Mutating a two-helix minibinder against Streptomyces Ant19

The surface of Ant19 that the binder covers is made of short stretches of helix and their adjoining loops, with aromatic and aliphatic side chains on one side and a run of acidic ones on the other. The binder has 65 residues and lays two helices across it.

Target sequence: MTDNLAAQSPSTSGDAEAAAEVVRRIWAQVLEVSPDSVDVHHSDFFEMGGYSLLALQAIGRILAEYGVDEVEAVEWEGELLNRLFENATPMTQAEFLAEKGCGTPSAANSTHV

Starting binder: PLSEEEFEEQVKEWLEETVERVRRAVSDPEIAKRIIAKAKEIAKKMMKHFKRMLAKRKAKAKKNQ

Co-folded model of the target and the binder:
Amino acid sequence: MTDNLAAQSPSTSGDAEAAAEVVRRIWAQVLEVSPDSVDVHHSDFFEMGGYSLLALQAIGRILAEYGVDEVEAVEWEGELLNRLFENATPMTQAEFLAEKGCGTPSAANSTHV
Amino acid sequence: PLSEEEFEEQVKEWLEETVERVRRAVSDPEIAKRIIAKAKEIAKKMMKHFKRMLAKRKAKAKKNQ
């Protein structure tokens, strides 16, 4: 009946992968580069010309995508930046967001066009 | 190009704005104090990281001479 367990070892990184795409797009916006130039595993925000205040701008846009309330946003901004100082890739931010249950954006769902 | 002094001023402005956001959103003064203390620690790390970035860029420019 349930004999496909080998196929059932999916990565729990699906939430992180969804968040990484959000992060990549927003990093591209604040750094003024093509999203295709941002590698979620290897691109370093500070080596691409970023600095920590610009990172805070990106973080603010990311948290707005997830509808994080103002108090949580202030607290999460600090931790997200703190983790970037240790590893400045989009995946670092995506993993934090996934840990908080924020894989898919919860921002206002607009009607389809 | 952003000087160290200009960056420090921007960090101070960010911290002042953050304090205002916390005071507006958090009514419990003990909770607000803890969040503000964390923001002050982040500001110190931002300054430290910026100085490291400037030193790294200065070393890279010297290597290209």

On the target, Phe46, Tyr51, Leu53, Leu56, Leu81 and Phe85 offer nonpolar surface, while Val71 and Val74 sit among Asp69, Glu70, Glu75 and Glu77. All structures and binding effects here are computed, and none is measured. Each variant is built on and compared with the template, the best design up to that point. Mutations are always in the binder.

The first variant carries Ala25 to Arg, Lys45 to Leu and Met46 to Leu, and in our computational screen it is predicted to strengthen binding. On the first helix, position 25 shifts its contact from target Glu70 to Val71. On the second, Leu45 gives up the lysine's hydrogen bond to target Asn82 but keeps touching Asn82 and Phe85 and adds Leu81. Leu46 stays against target Ser52, Leu53, Leu56 and Leu81, loses Phe85 and gains a backbone hydrogen bond to Ser52. Nearby, binder Arg21 loses its salt bridge to target Glu77. Leucines plausibly suit this oily patch, though the gain cannot be assigned to one mutation. All three enter the template.

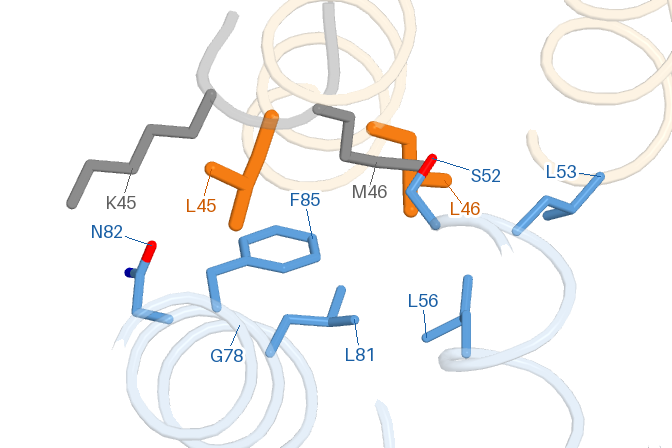
Met46 to Leu and Lys45 to Leu near target Ser52, Leu53, Leu81 and Phe85, with old side chains in gray, new ones in orange and target residues in blue. Throughout, dashed lines are the polar contacts of just the one model drawn; a bond that most other predictions lack is treated as absent in the text.

Combining Gln10 to Ile, Trp14 to Ile and Ile42 to Trp yields a binder predicted to grip the target far less firmly than the template does. No reliable bound arrangement emerges. In the template, Gln10 touches target Leu53, Trp14 covers Leu56, and Ile42 lies against Leu56, Val74, Glu77 and Gly78. A tryptophan may be too large for that close approach, and shrinking Trp14 may leave a gap. The template stays.

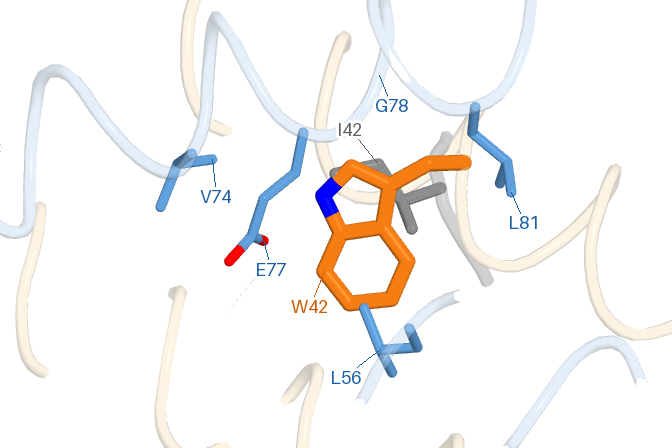
Ile42 to Trp beside target Leu56, Val74, Glu77 and Gly78.

If the binder acquires Ile35 to Leu, the complex is expected to be about as stable as before. Both isomers rest on target Val74 and Glu75 from the second helix. Salt bridges appear from binder Arg25 to target Asp69 and from binder Arg34 to target Glu75, without a clear benefit. The mutation is not kept.

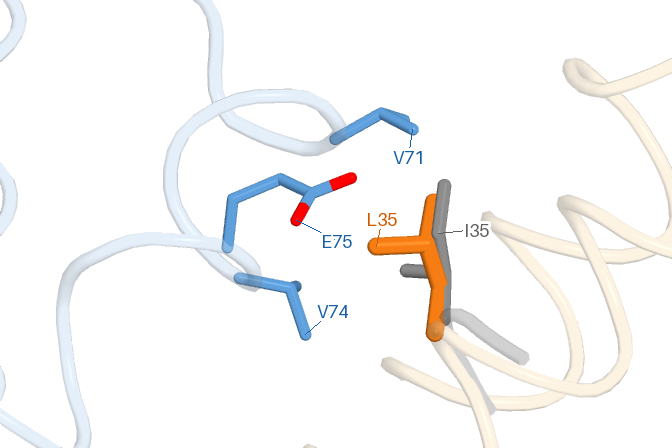
Ile35 to Leu beside target Val71, Val74 and Glu75.

Phe7 to Leu, early in the first helix, is predicted to strengthen binding. Leucine touches the same target residues as phenylalanine, Tyr51 and Leu53, so the contacts alone do not explain the gain. Perhaps the smaller side chain settles more easily against the pair. Leu7 joins the template.

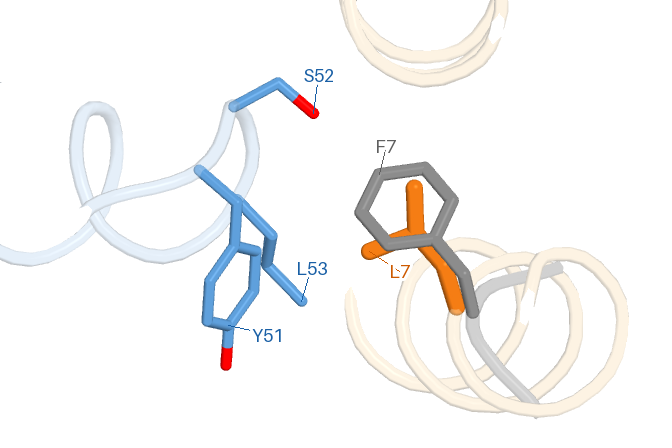
Phe7 to Leu beside target Tyr51, Ser52 and Leu53.

Lys38 to Tyr, Leu46 to Ser and Phe50 to Trp, all on the second helix, give a binder with a much weaker predicted grip. Its placement on the target becomes uncertain. Lys38 normally lies against target Glu75 and Phe50 against Tyr51, while Leu46 fills the space among Ser52, Leu53, Leu56 and Leu81. A small, polar serine would leave much of that space empty, although the other two mutations may contribute. None is retained.

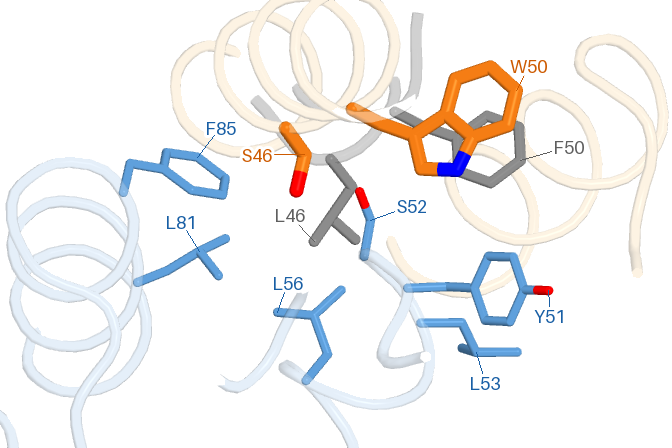
Leu46 to Ser and Phe50 to Trp near target Tyr51, Leu53, Leu56 and Leu81.

With Ala39 to Ile, Ile42 to Asn and Met53 to Phe, the modelled complex is far less stable. The binder has no well-defined position. In the template, Ala39 only grazes target Val74 and Met53 leans on Tyr51, and both replacements add bulk. Asn42 puts an amide where isoleucine meets target Leu56 and Val74, which could bury a polar group without a partner. The template is unchanged.

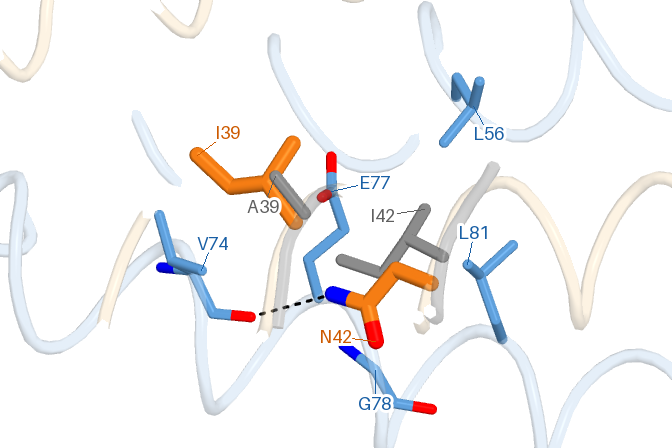
Ile42 to Asn and Ala39 to Ile near target Leu56, Val74 and Gly78.

Ile35 to Leu, now on the template containing Leu7, is predicted to leave binding essentially unchanged. Position 35 again keeps target Val74 and Glu75, while binder Val22 loses contact with target Val71. The site seems indifferent to where the side chain branches, and Ile35 stays.

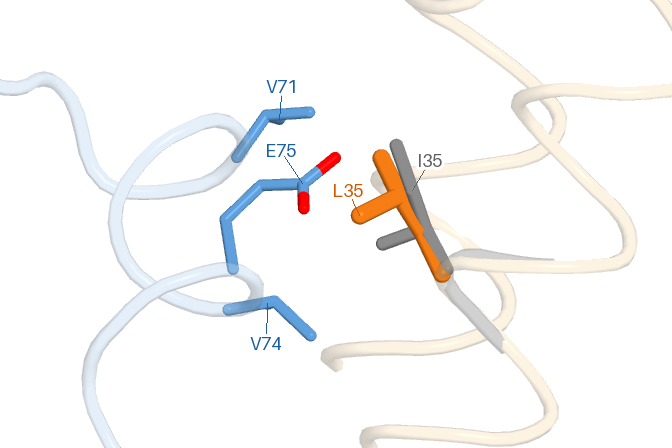
Ile35 to Leu with target Val71, Val74 and Glu75 alongside.

Lys38 to Pro yields a binder that is computed to hold the target far less firmly. No trustworthy complex is found. The mutation removes a positive side chain next to target Glu75, and proline also lacks the backbone NH needed in the middle of a helix. Either lost charge or a distorted second helix could be responsible. Lys38 remains.

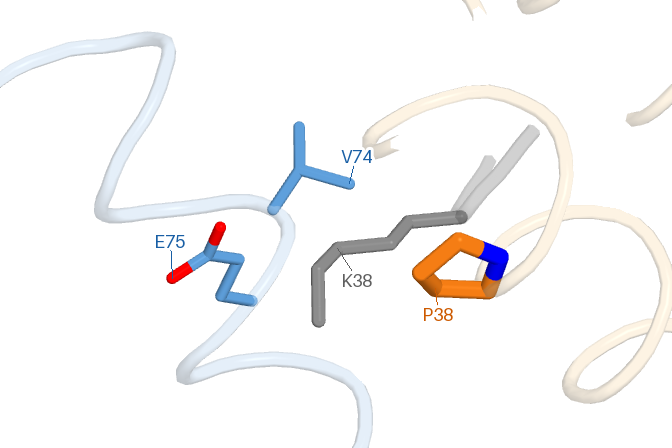
Lys38 to Pro near target Val74 and Glu75.

Should the binder take on Leu7 to Tyr, Arg21 to His and Met53 to Ser, the complex is expected to be much less stable. The bound geometry is unresolved. Leu7 and Met53 both touch target Tyr51 in the template, so one side of that ring would meet a bulkier neighbour and the other a much smaller one. Arg21 contacts target Val71 and forms a salt bridge with Glu70, which a shorter, mostly neutral histidine is unlikely to reproduce. The variant is dropped.

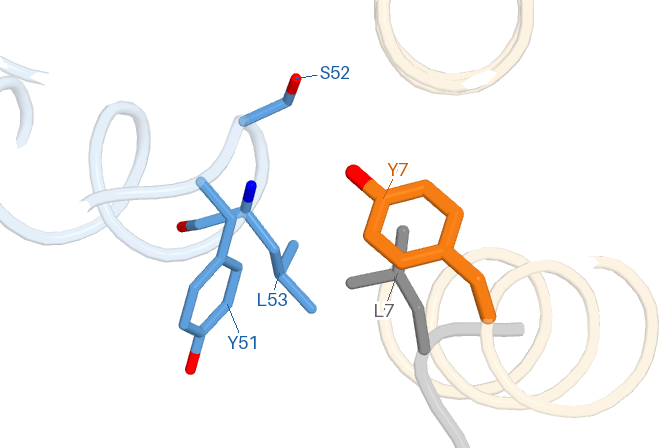
Leu7 to Tyr beside target Tyr51, Ser52 and Leu53.

Leu2 to Val, Lys38 to Glu and Leu45 to Ile are together predicted to weaken binding sharply. The binder cannot be placed with confidence. Leu2, in the N-terminal loop, ordinarily reaches target Tyr51, and Leu45 meets Leu81 and Phe85; the replacements branch closer to the backbone and may fit less well. Glu38 would set a negative charge beside target Glu75, making repulsion a plausible but unseparated cause. Nothing carries forward.

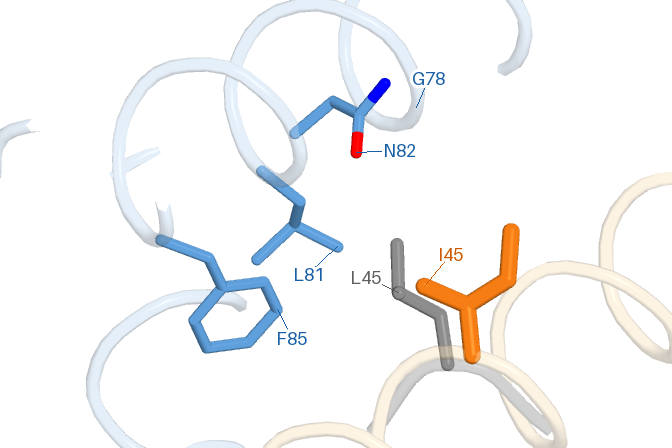
Leu45 to Ile near target Leu81, Asn82 and Phe85.

Arg21 to Met, Leu46 to Arg and Met53 to Ile produce a binder whose modelled hold on the target is far looser. No dependable docking results. Met21 cannot make the salt bridge to target Glu70, and Ile53 changes the shape presented to Tyr51. Arg46 would bring a long, charged side chain among target Leu53, Leu56 and Leu81. Like serine earlier, it is probably a poor match for those leucines, though neither is tested alone. The template stands.

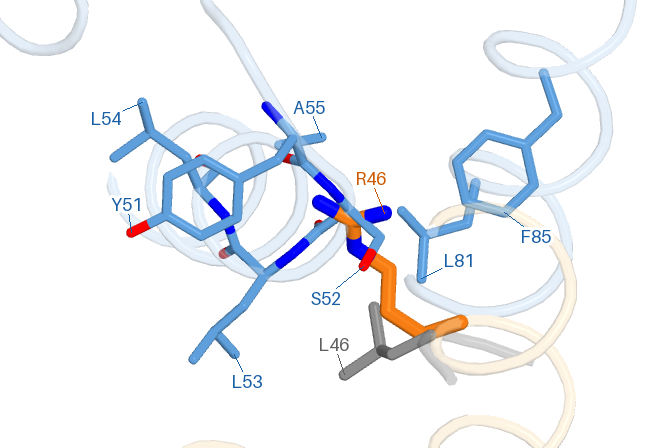
Leu46 to Arg, with the variant laid onto the earlier design's pose, near target Ser52, Leu53, Leu81 and Phe85.

Given Val11 to Leu, Val22 to Leu and Arg25 to Phe, the complex is predicted to be far less stable. Where the binder sits is left in doubt. On the template's first helix, Val11 just brushes target Leu53, and Val22 and Arg25 both touch Val71. Larger residues may crowd these spots, and Phe25 removes a positive charge near the target's acidic residues. These mutations are discarded.

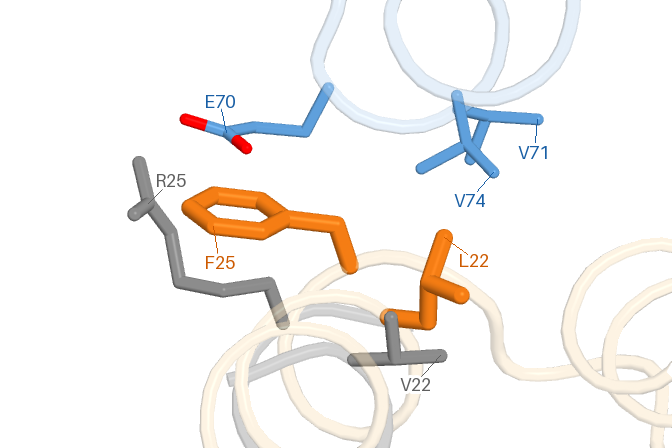
Val22 to Leu and Arg25 to Phe near target Glu70, Val71 and Val74.

Lys38 to Tyr, this time alone, is predicted to weaken binding greatly. Again no convincing bound arrangement appears, so this mutation could by itself account for the earlier result with Ser46 and Trp50. Tyrosine fits a helix far better than proline does, which suggests that the lysine's charge or slender, flexible shape matters beside target Glu75. The template keeps Lys38.

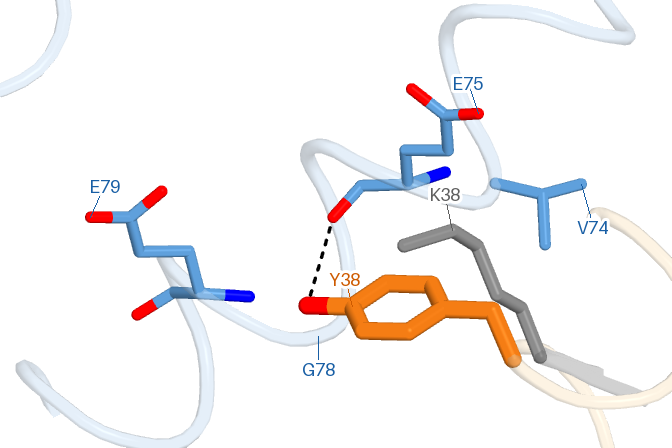
Lys38 to Tyr near target Val74, Glu75, Gly78 and Glu79.

Gln10 to Met, Ile35 to Leu and Phe50 to His yield a binder predicted to grip the target more firmly than the template. Met10 keeps the contact with target Leu53 and offers it a less polar side chain. Leu35 still meets target Val74 and Glu75, and binder Val22 again loses Val71. His50 only skims target Tyr51 and Ser52, where phenylalanine lay against Tyr51. Since Leu35 alone makes little difference, the gain probably involves position 10, position 50 or the combination. This variant becomes the template.

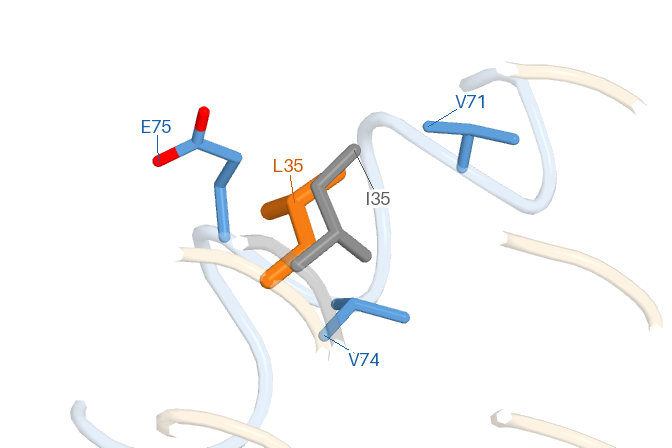
Ile35 to Leu next to target Val71, Val74 and Glu75.

If the binder acquires Leu2 to Phe, Met10 to Ile and Lys38 to Phe, the computed complex is much less stable. It has no settled geometry. Phe2 enlarges the side chain facing target Tyr51, and Ile10 shortens the one facing Leu53. Phe38 places an uncharged ring by target Glu75, echoing the tyrosine, although its share of the loss is unknown. The template is retained.

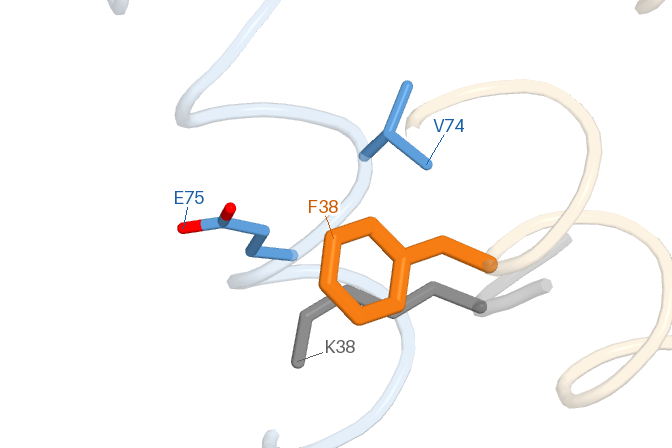
Lys38 to Phe near target Val74 and Glu75.

The combination of Leu2 to Gly, Leu45 to Ala and Arg57 to His is predicted to weaken binding severely. Gly2 has no persistent contact with the target, and binder Pro1 meets Tyr51 instead. Ala45 only grazes target Asn82 and Phe85, whereas the leucine rested on Asn82. His57 loses the arginine's hydrogen bond to the backbone of target Phe46. Binder Met53 also comes away from target Phe46 and Tyr51, suggesting that the shorter side chains loosen this whole end of the interface. The variant is set aside.

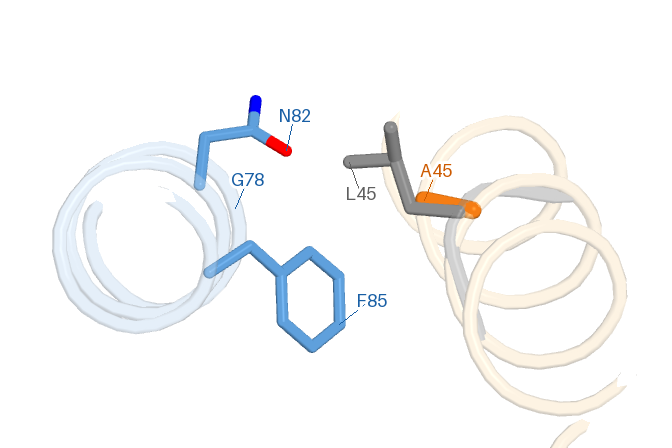
Leu45 to Ala near target Gly78, Asn82 and Phe85.

Leu2 to Tyr, Leu7 to Asn and Leu35 to His give a binder expected to grip far less firmly. No credible placement is obtained. In the template, Leu2 and Leu7 both touch target Tyr51, Leu7 also touches Leu53, and Leu35 lies on Val74 and Glu75. Each replacement is more polar and differently shaped, which probably spoils some of this nonpolar contact. The template does not change.

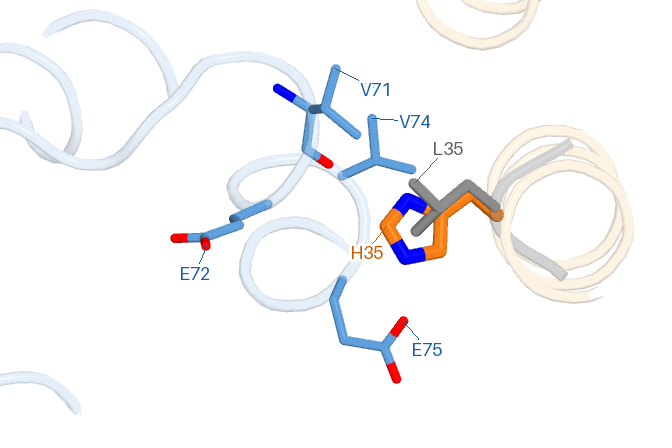
Leu35 to His near target Val71, Val74 and Glu75.

The best design overall is therefore the template with Leu7, Met10, Arg25, Leu35, Leu45, Leu46 and His50. It is predicted to bind far better than the starting binder, and its interface is modelled with confidence.

Final binder: PLSEEELEEMVKEWLEETVERVRRRVSDPEIAKRLIAKAKEIAKLLMKHHKRMLAKRKAKAKKNQ

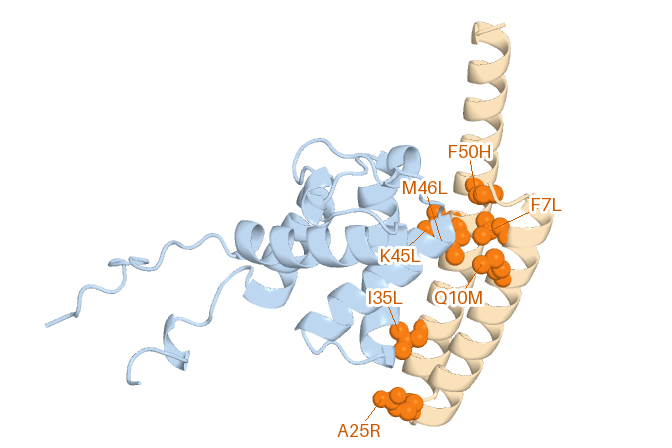
The whole final complex, with the target in pale blue, the binder in pale orange and the side chains that differ from the start as orange spheres.

Against Ant19, the predictions favor medium-sized nonpolar side chains over the hydrophobic patch. Binder Leu46 sits among target Leu53, Leu56 and Leu81 and makes a backbone hydrogen bond to Ser52, with Ile42 against target Leu56 and Gly78 and Leu45 against Asn82. Binder Leu2, Leu7, Met10 and Trp14 cover target Tyr51, Leu53 and Leu56, and at position 7 leucine is preferred to phenylalanine. Binder His49 and Met53 cover target Phe46, Phe85 and Tyr51, while Arg57 reaches the backbone of target Phe46.

Along the acidic edge, the predictions favor long, positive side chains: binder Arg21 and Arg25 by target Glu70 and Asp69, and Arg34 and Lys38 by target Glu75. Position 35 accepts either isoleucine or leucine against target Val74. The clearest things to avoid are proline and tyrosine at position 38, each very damaging alone in the predictions. With less certainty, because these come only in combinations, the predictions also disfavor polar residues at 42 and 46, a large ring at 42, loss of charge at 21 and 25, and shortening the side chains at 2, 45 and 57.